Biochemist: The target is a cell wall galactomannoprotein from Diaporthe, possibly one domain of it.
Target sequence: MHFSALAVFGLLGTALAGKAPISRRQDQVSTIETRIADVAAIEAAIATASGEVTAFSDAVAAFDGTTSENSLAFLTSFSRLGISVNSVSQTVLLSGLLNVADSAAVYPDVALFTTSLSRAVGGVQAKSAPIAANGFGGVVCASLESLLVEVELLLETVEAVFDISYEGLIGVLADQVDTQFEVAIGAFCLA
Starting binder, 65 residues: RRLRRRRRRLRRVRFRTEDEFEDFAEEVIEILSENQREVNRLIMPVIRRLLGDEGGDDELLALLR

Predicted complex (target, then binder):
Amino acid sequence: MHFSALAVFGLLGTALAGKAPISRRQDQVSTIETRIADVAAIEAAIATASGEVTAFSDAVAAFDGTTSENSLAFLTSFSRLGISVNSVSQTVLLSGLLNVADSAAVYPDVALFTTSLSRAVGGVQAKSAPIAANGFGGVVCASLESLLVEVELLLETVEAVFDISYEGLIGVLADQVDTQFEVAIGAFCLA
Amino acid sequence: RRLRRRRRRLRRVRFRTEDEFEDFAEEVIEILSENQREVNRLIMPVIRRLLGDEGGDDELLALLR
């Protein structure tokens, strides 16, 4: 049983955990039992997420709080990016275990995604003044914490399905993401 | 922060059976769904303020995609 944080299960239990285990497993994860590694699907999902990092970075760069439009674009870009990251996680789970060759094929895409995301998060930190001036500090704090959870779960999911020889490399990416996000989160969540 | 501690424990999981992998996948989906709902709850009032009273549910949902 994976109940290491039971409070989280309570929030999802009505749709996912409250049903007969066999039927729910077949509805949600049945393709996992018949999985064939699908490098192309994973790479396509990562490419979409990297495109959303670019769009997020552009929305951040354009944000100055002078219009409702650039404020909306800035704030909603967190949710759009999060949706794409979660889609990568689901695609990786559906693909199942990767051998060493498949892991080697996907790893550069994961590494580039995390590098681009870390740079974009630095851009949010650079906007602390217009964030504060518009009263967005709390929402940006919550959005950064949520995005960090989502990216860390992606990296944990990648680590879980990649060949075991990649455990250290994925761990390095996770540590780098944690470091960058902790700096940005400190700027907005402790103020 | 509680979600981050729960997430940290998940990093150490190694699977012995298909059922263990399925339980991991269900937990990941549960955390992601909780996380998205919490952020949307916090963001929604701010987005409504920026849109004024003219924003409908469809417009709000489109902005969160």
Every structure and outcome here is computed, not measured, so experiments might show different effects on binding. Does R11K + V28P confer improved recognition of the target?

Structural biologist: No, recognition is predicted to worsen. In the parent, R11, in the loop after helix 1, lies against the target's E156 and its backbone hydrogen-bonds there, while V28 on helix 2 rests on the target's L93. The variant gets no placement the model trusts, so its new contacts can't be read. Proline fits poorly inside a helix, which may be the trouble, but the pair was tried together. The parent stays.

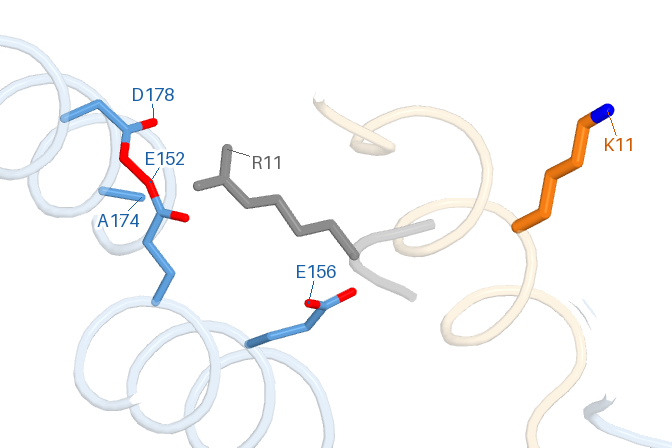
Close-up of R11K, with the old side chain gray, the new one orange, and the target's E152, E156, A174 and D178 blue. Throughout, dashed lines are the polar contacts of just the one model drawn; the text follows the consensus of the predictions, so the two can differ.

Biochemist: If the binder carried R11H + S33I, would its binding to the target get stronger?

Structural biologist: No, predicted binding stays about the same, and so does the parent. H11 only grazes the target's E159 and A160, giving up R11's contacts with E156. Position 33, on helix 2, has no lasting contact as serine or as isoleucine. The pose shifts, and the lost E156 contacts are apparently affordable.

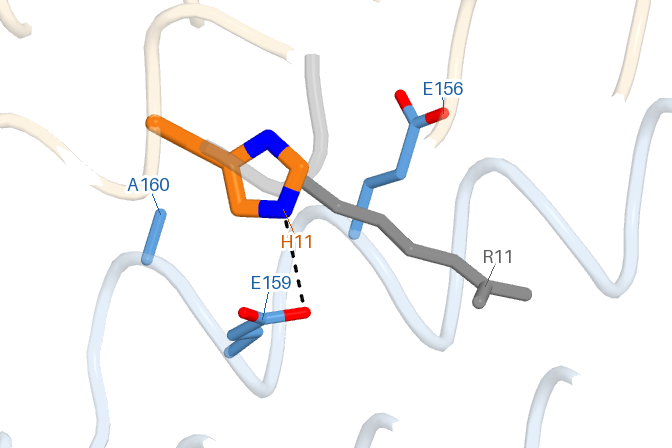
Close-up of R11H, showing the target's E156, E159 and A160.

Biochemist: What does R11H + I31V do to the binder's affinity for the target?

Structural biologist: Nothing meaningful; predicted affinity holds steady and the parent is kept. H11 now has no lasting contact at all. On helix 2, V31 still covers the target's L153 as I31 did, probably because valine is only a little smaller and just as greasy. The pose moves, and L64's backbone gains a hydrogen bond to the target's S79.

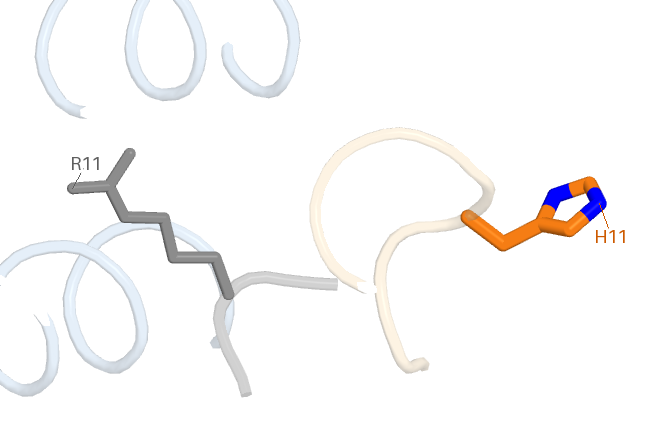
Close-up of R11H, with no target residue near enough to be drawn.

Biochemist: Is the R9E + F21L + E27P + L63T variant a poorer binder of the target than the parent?

Structural biologist: Yes, a poorer binder by prediction, so the parent stands. On helix 2, F21 sits against the target's R35, L93 and V161; on helix 3, L63 brushes L72 and T76. R9 and E27 touch nothing lasting. The variant has no reliable pose. Another proline within helix 2 is a plausible culprit, though four changes at once leave the blame open.

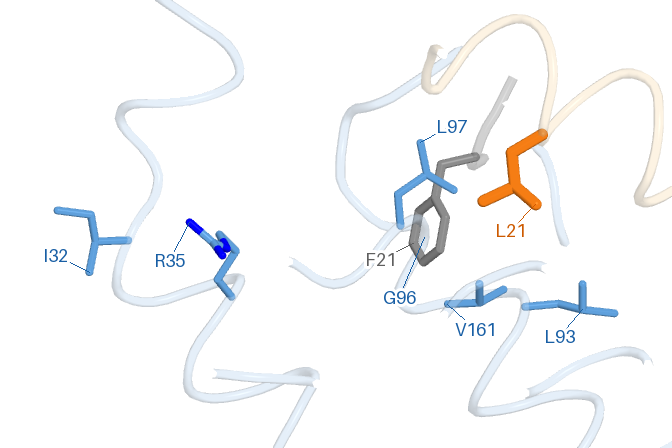
Close-up of F21L, showing the target's I32, R35, L93, G96, L97 and V161.

Biochemist: Does R9L + E18R + E22Q + E30Y confer improved recognition?

Structural biologist: No; predicted recognition is unaffected, and the parent remains. At the start of helix 2, E22 forms a salt bridge with the target's R25. Uncharged Q22 can't, and merely skims I22 and S23. R18 trades a light touch on the target's R35 for one on V29. Positions 9 and 30 make no steady contact before or after. Losing that one salt bridge seems tolerable in the shifted pose.

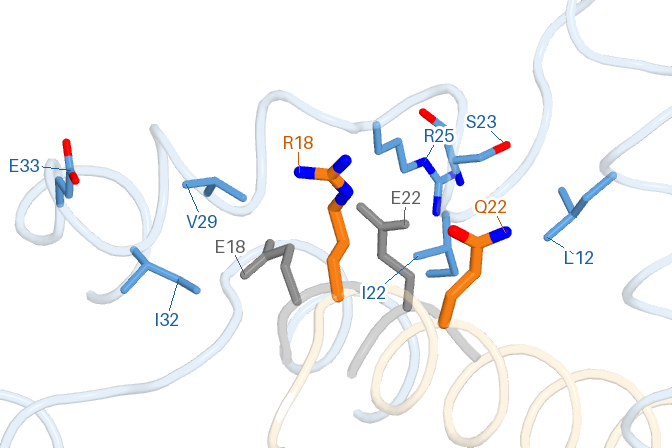
Close-up of E18R and E22Q, showing the target's L12, I22, S23, R25, V29, I32 and E33.

Biochemist: If the binder carried E20D + E26A, would binding get stronger?

Structural biologist: No, it is expected to stay about the same, and the parent is unchanged. Both residues are on helix 2, and neither has a lasting target contact before or after. The pose moves somewhat, but with nothing gained or lost at either position, a flat result is unsurprising.

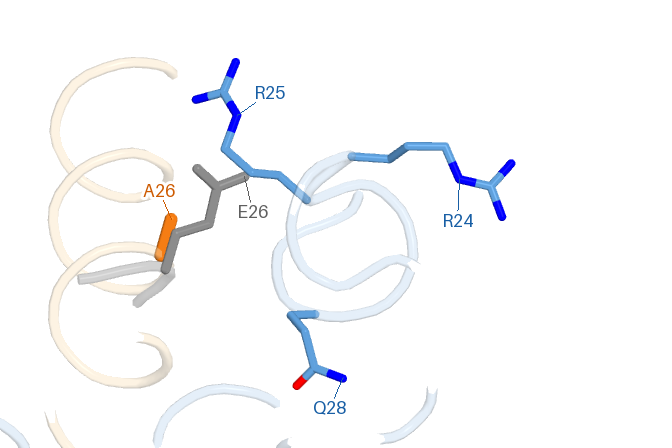
Close-up of E26A, showing the target's R24, R25 and Q28.

Biochemist: What does I29P + L64A do to affinity?

Structural biologist: Lowers it, according to the model, and the parent is retained. I29, on helix 2, makes no steady contact, and L64, on helix 3, only brushes the target's T76, S79 and I83. So lost contacts explain little. Proline's poor fit in a helix may matter more, but the variant has no dependable pose and L64A came along with it.

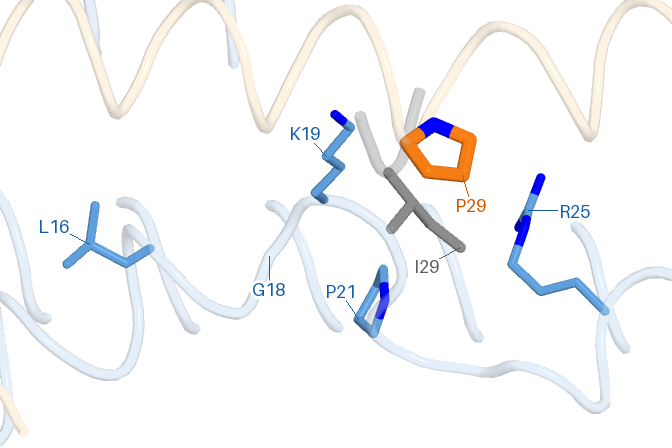
Close-up of I29P, showing the target's L16, G18, K19, P21 and R25.

Biochemist: Is the R7A + R8Q variant a poorer binder than the parent?

Structural biologist: No, it is a better binder by prediction, and it becomes the new parent. Both arginines, on helix 1, had only grazed the target's acidic E152 and E156. Now A7 rests on L153 and Q8 hydrogen-bonds E152, while R4 settles against V149 and E152. A small, nonpolar alanine plausibly suits L153 better than a long charged chain, though the two changes can't be separated.

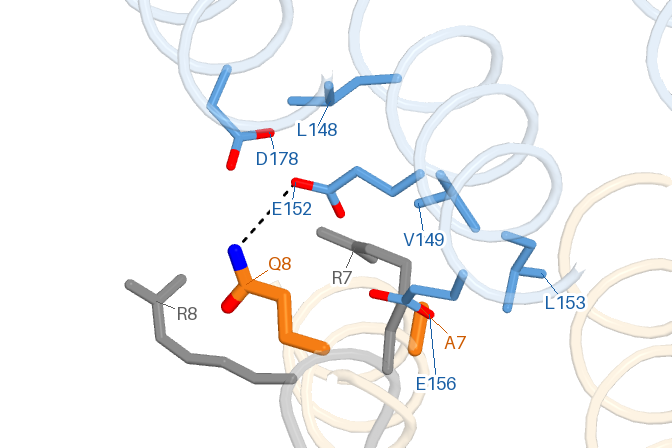
Close-up of R7A and R8Q, showing the target's L148, V149, E152, L153, E156 and D178.

Biochemist: Does F21I + L51M confer improved recognition?

Structural biologist: No, recognition is predicted to worsen, so the parent holds. F21 lies on the target's L93 and V161, and L51, further along helix 2, on L72. The model finds no trustworthy pose for the variant. Isoleucine lacks phenylalanine's flat ring, as leucine did in the earlier losing set, but L51M could share the blame.

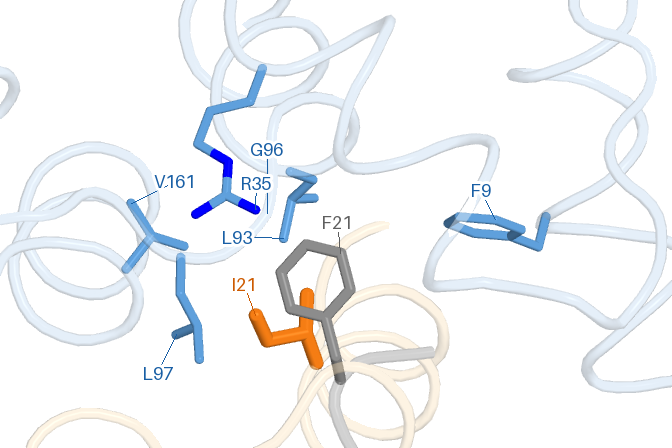
Close-up of F21I, showing the target's F9, R35, L93, G96, L97 and V161.

Biochemist: If the binder carried F21Y + E22Q, would binding get stronger?

Structural biologist: Yes, it is predicted to get stronger, and this variant is the new parent. Y21 lies against the target's R35, G96 and V161, and its side chain hydrogen-bonds the backbone of L93. Q22, whose glutamate had no steady contact in this parent, now bonds the backbone of S23, R24 and R25. Tyrosine keeps the ring and adds a polar hydroxyl, a likely advantage, but Q22 may contribute too.

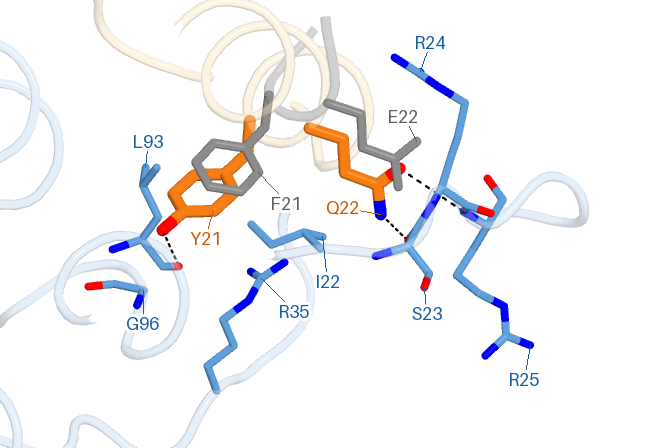
Close-up of F21Y and E22Q, showing the target's I22, S23, R24, R25, R35, L93 and G96.

Biochemist: What does A7G + L60Y do to affinity?

Structural biologist: Nothing meaningful; predicted affinity holds, as does the parent. G7 has no side chain to cover the target's L153 and only skims E156. On helix 3, Y60 swaps A5 for V8 and T76. R4 loses its contacts with V149 and E152, while R11 gains a salt bridge with E159. Gains and losses seem to cancel.

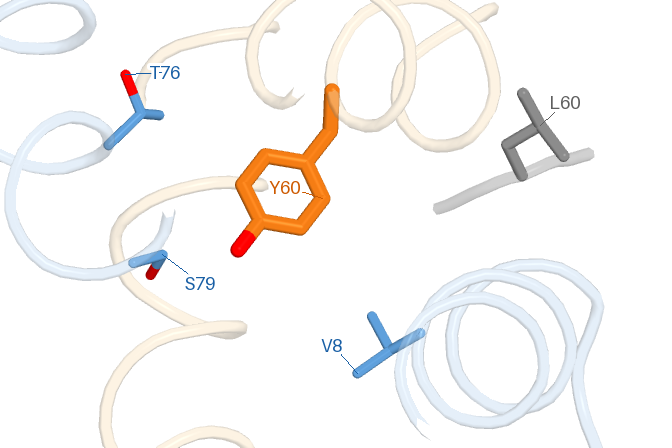
Close-up of L60Y, showing the target's V8, T76 and S79.

Biochemist: Is the L3F + F24I variant a poorer binder than the parent?

Structural biologist: Yes, far poorer by prediction, and the parent is kept. F24, on helix 2, fills a spot against the target's L93, T157 and A160, whereas L3, on helix 1, just brushes V149. No credible pose emerges for the variant. Losing the aromatic ring at 24 is the likelier injury, given those contacts, but L3F isn't cleared.

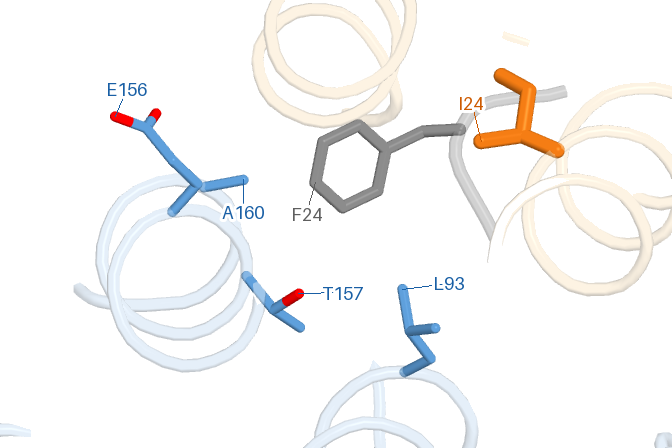
Close-up of F24I, showing the target's L93, E156, T157 and A160.

Biochemist: Does R12G + I29T confer improved recognition?

Structural biologist: No; predicted recognition is unaffected, and the parent continues. R12, in the loop, has a salt bridge with the target's E167 that glycine can't make; G12 only nears E159. T29 loses I29's contact with Q90. Elsewhere, R11's side chain picks up a hydrogen bond to the backbone of G171. With other arginines nearby, R12's charge may be spare.

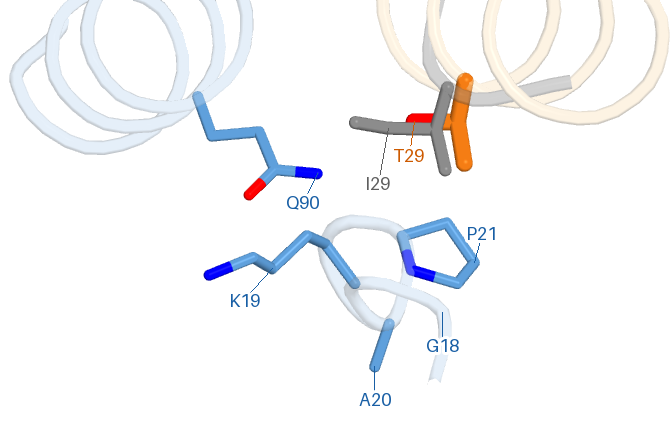
Close-up of I29T, showing the target's G18, K19, A20, P21 and Q90.

Biochemist: If the binder carried R12S + E26K, would binding get stronger?

Structural biologist: No, the model has it staying about the same, with no change of parent. S12 replaces the salt bridge to the target's E167 with hydrogen bonds to E159 and E167. On helix 2, E26 pairs with the target's R24; K26 has the same charge as R24 and makes no steady contact. Q22 also loses its bond to S23. Serine's new bonds may offset some of this.

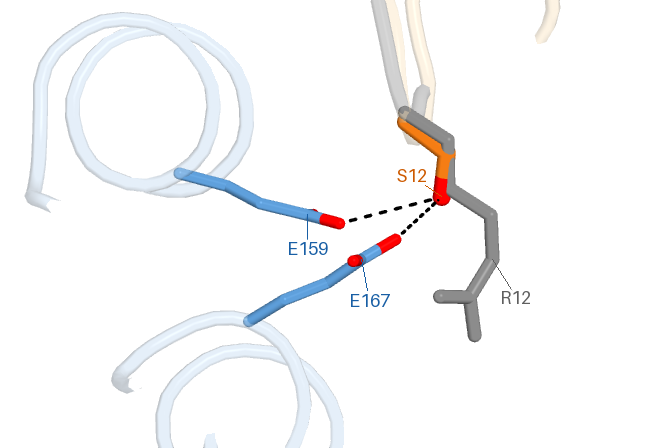
Close-up of R12S, showing the target's E159 and E167.

Biochemist: What does R1N + N40D do to affinity?

Structural biologist: Raises it, by prediction, and this variant becomes the parent. The contacts at the two sites don't explain why. N1, at the chain's start, only skims the target's E145, where R1 had a salt bridge, and D40, on helix 2, loses a faint touch on L12. Q22 and M44 lose contacts too. One visible gain is a salt bridge from R14 to E167 in the shifted pose.

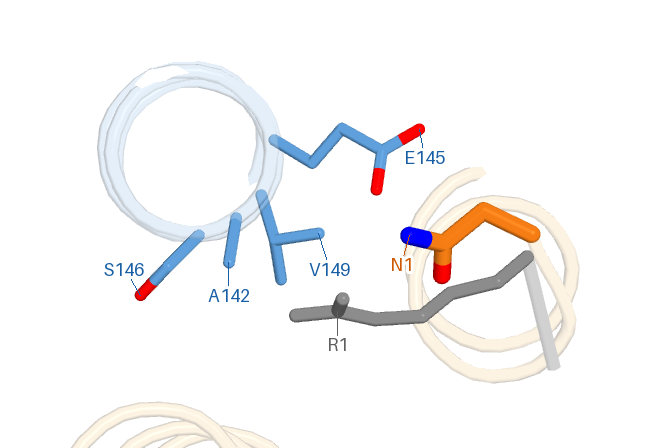
Close-up of R1N, showing the target's A142, E145, S146 and V149.

Biochemist: Is the R14N + L63I variant a poorer binder than the parent?

Structural biologist: No, an equivalent binder by prediction, so the parent stays. N14 drops loop residue R14's contacts with the target's I164 and E167. I63 brushes T76 just as L63 did. Meanwhile R11 gives up salt bridges with E152 and E156 for ones with E159 and E167, so a neighboring positive charge may be covering the loss.

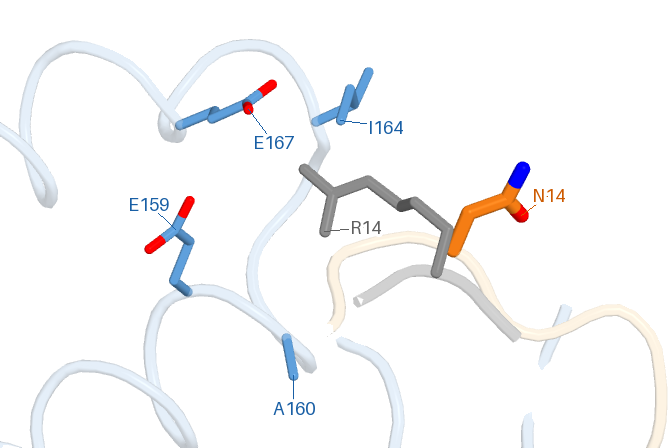
Close-up of R14N, showing the target's E159, A160, I164 and E167.

Biochemist: Does R4Y + R11K + Y21L + L64F confer improved recognition?

Structural biologist: No, recognition is predicted to be far worse, and the parent survives. R4 has salt bridges with the target's E152, D178 and E182; Y4 keeps only a contact with L148. K11 loses R11's salt bridges with E152, E156 and D178. L21 loses the bond to L93's backbone and lies on G96 and L97. F64 does gain T76 and S79. Removing R4's positive charge from an acidic patch probably hurts, but the shares can't be divided.

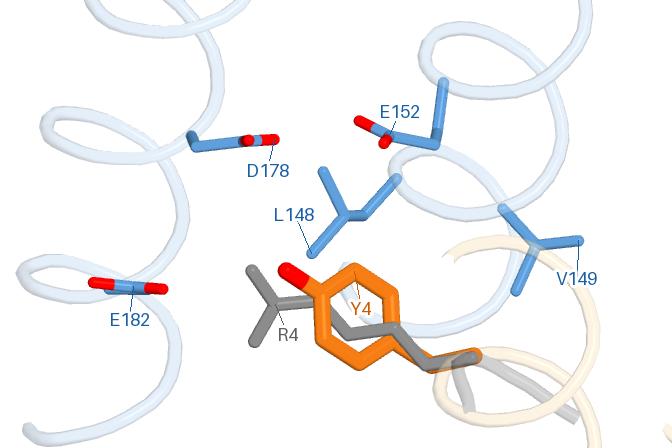
Close-up of R4Y, showing the target's L148, V149, E152, D178 and E182.

Biochemist: If the binder carried L32A + N35S + Q36R + I47T, would binding get stronger?

Structural biologist: Yes, it is predicted to get stronger, and this variant becomes the parent. All four sit on helix 2. A32 keeps the target's N86 but leaves E150 and L153; T47 keeps L72 but leaves L75. S35 still hydrogen-bonds S146 and E150. R36, where glutamine had only brushed I83, now bonds S146 and forms a salt bridge with E150. That new charge pairing is a reasonable explanation, though not an isolated one.

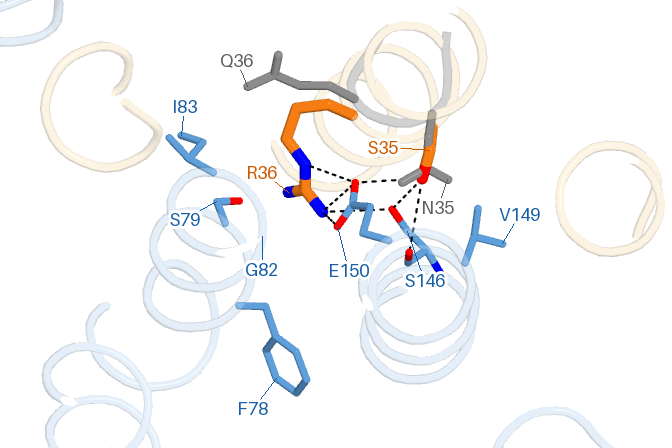
Close-up of N35S and Q36R, showing the target's F78, S79, G82, I83, S146, V149 and E150.

Biochemist: Which design is best overall?

Structural biologist: That last variant, which is predicted to bind far better than the starting design and has a confident modelled interface. It combines R7A + R8Q, F21Y + E22Q, R1N + N40D and L32A + N35S + Q36R + I47T.
Final sequence: NRLRRRAQRLRRVRFRTEDEYQDFAEEVIEIASESRREVDRLIMPVTRRLLGDEGGDDELLALLR

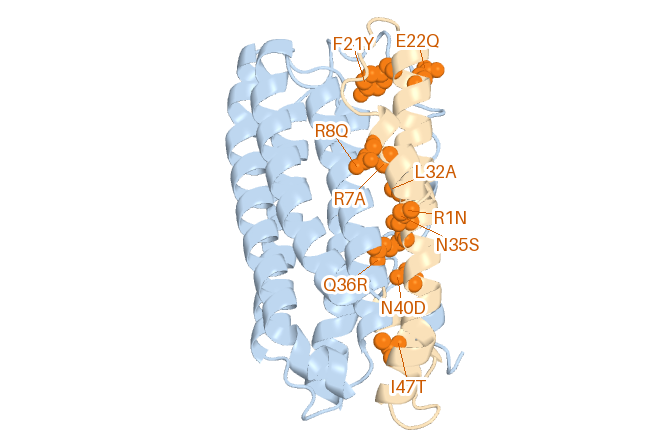
The whole final complex, with the target pale blue, the binder pale orange, and the side chains that differ from the start as orange spheres.

Biochemist: So what does this target want from a binder?

Structural biologist: The predictions favor three things. First, positive charge facing the target's acidic patch: R4 and R11 reach E152, E156 and D178, R4 also reaches E182, and R36 pairs with E150. Not every arginine counts equally. Changes at 12 and 14 cost nothing overall, histidine at 11 was tolerated early on, and swapping R7 and R8 for alanine and glutamine came with a gain.

Second, aromatic rings at 21 and 24, around the target's L93. Tyrosine at 21 came with a gain, while every set with leucine or isoleucine there lost, as did the one with isoleucine at 24. Each set held other changes, so this is a strong hint rather than proof.

Third, modest nonpolar side chains along helix 2: A25 and V28 on L93, I31 or valine on L153, V46 on F136 and V139, and L50 on L72 and F136. Small polar S35 suits S146 and E150.

As for what to avoid, keep proline out of the middle of helix 2: all three sets containing it lost, although threonine at 29 was harmless. And be wary of removing R4's charge, which was tried only within a set that fared far worse.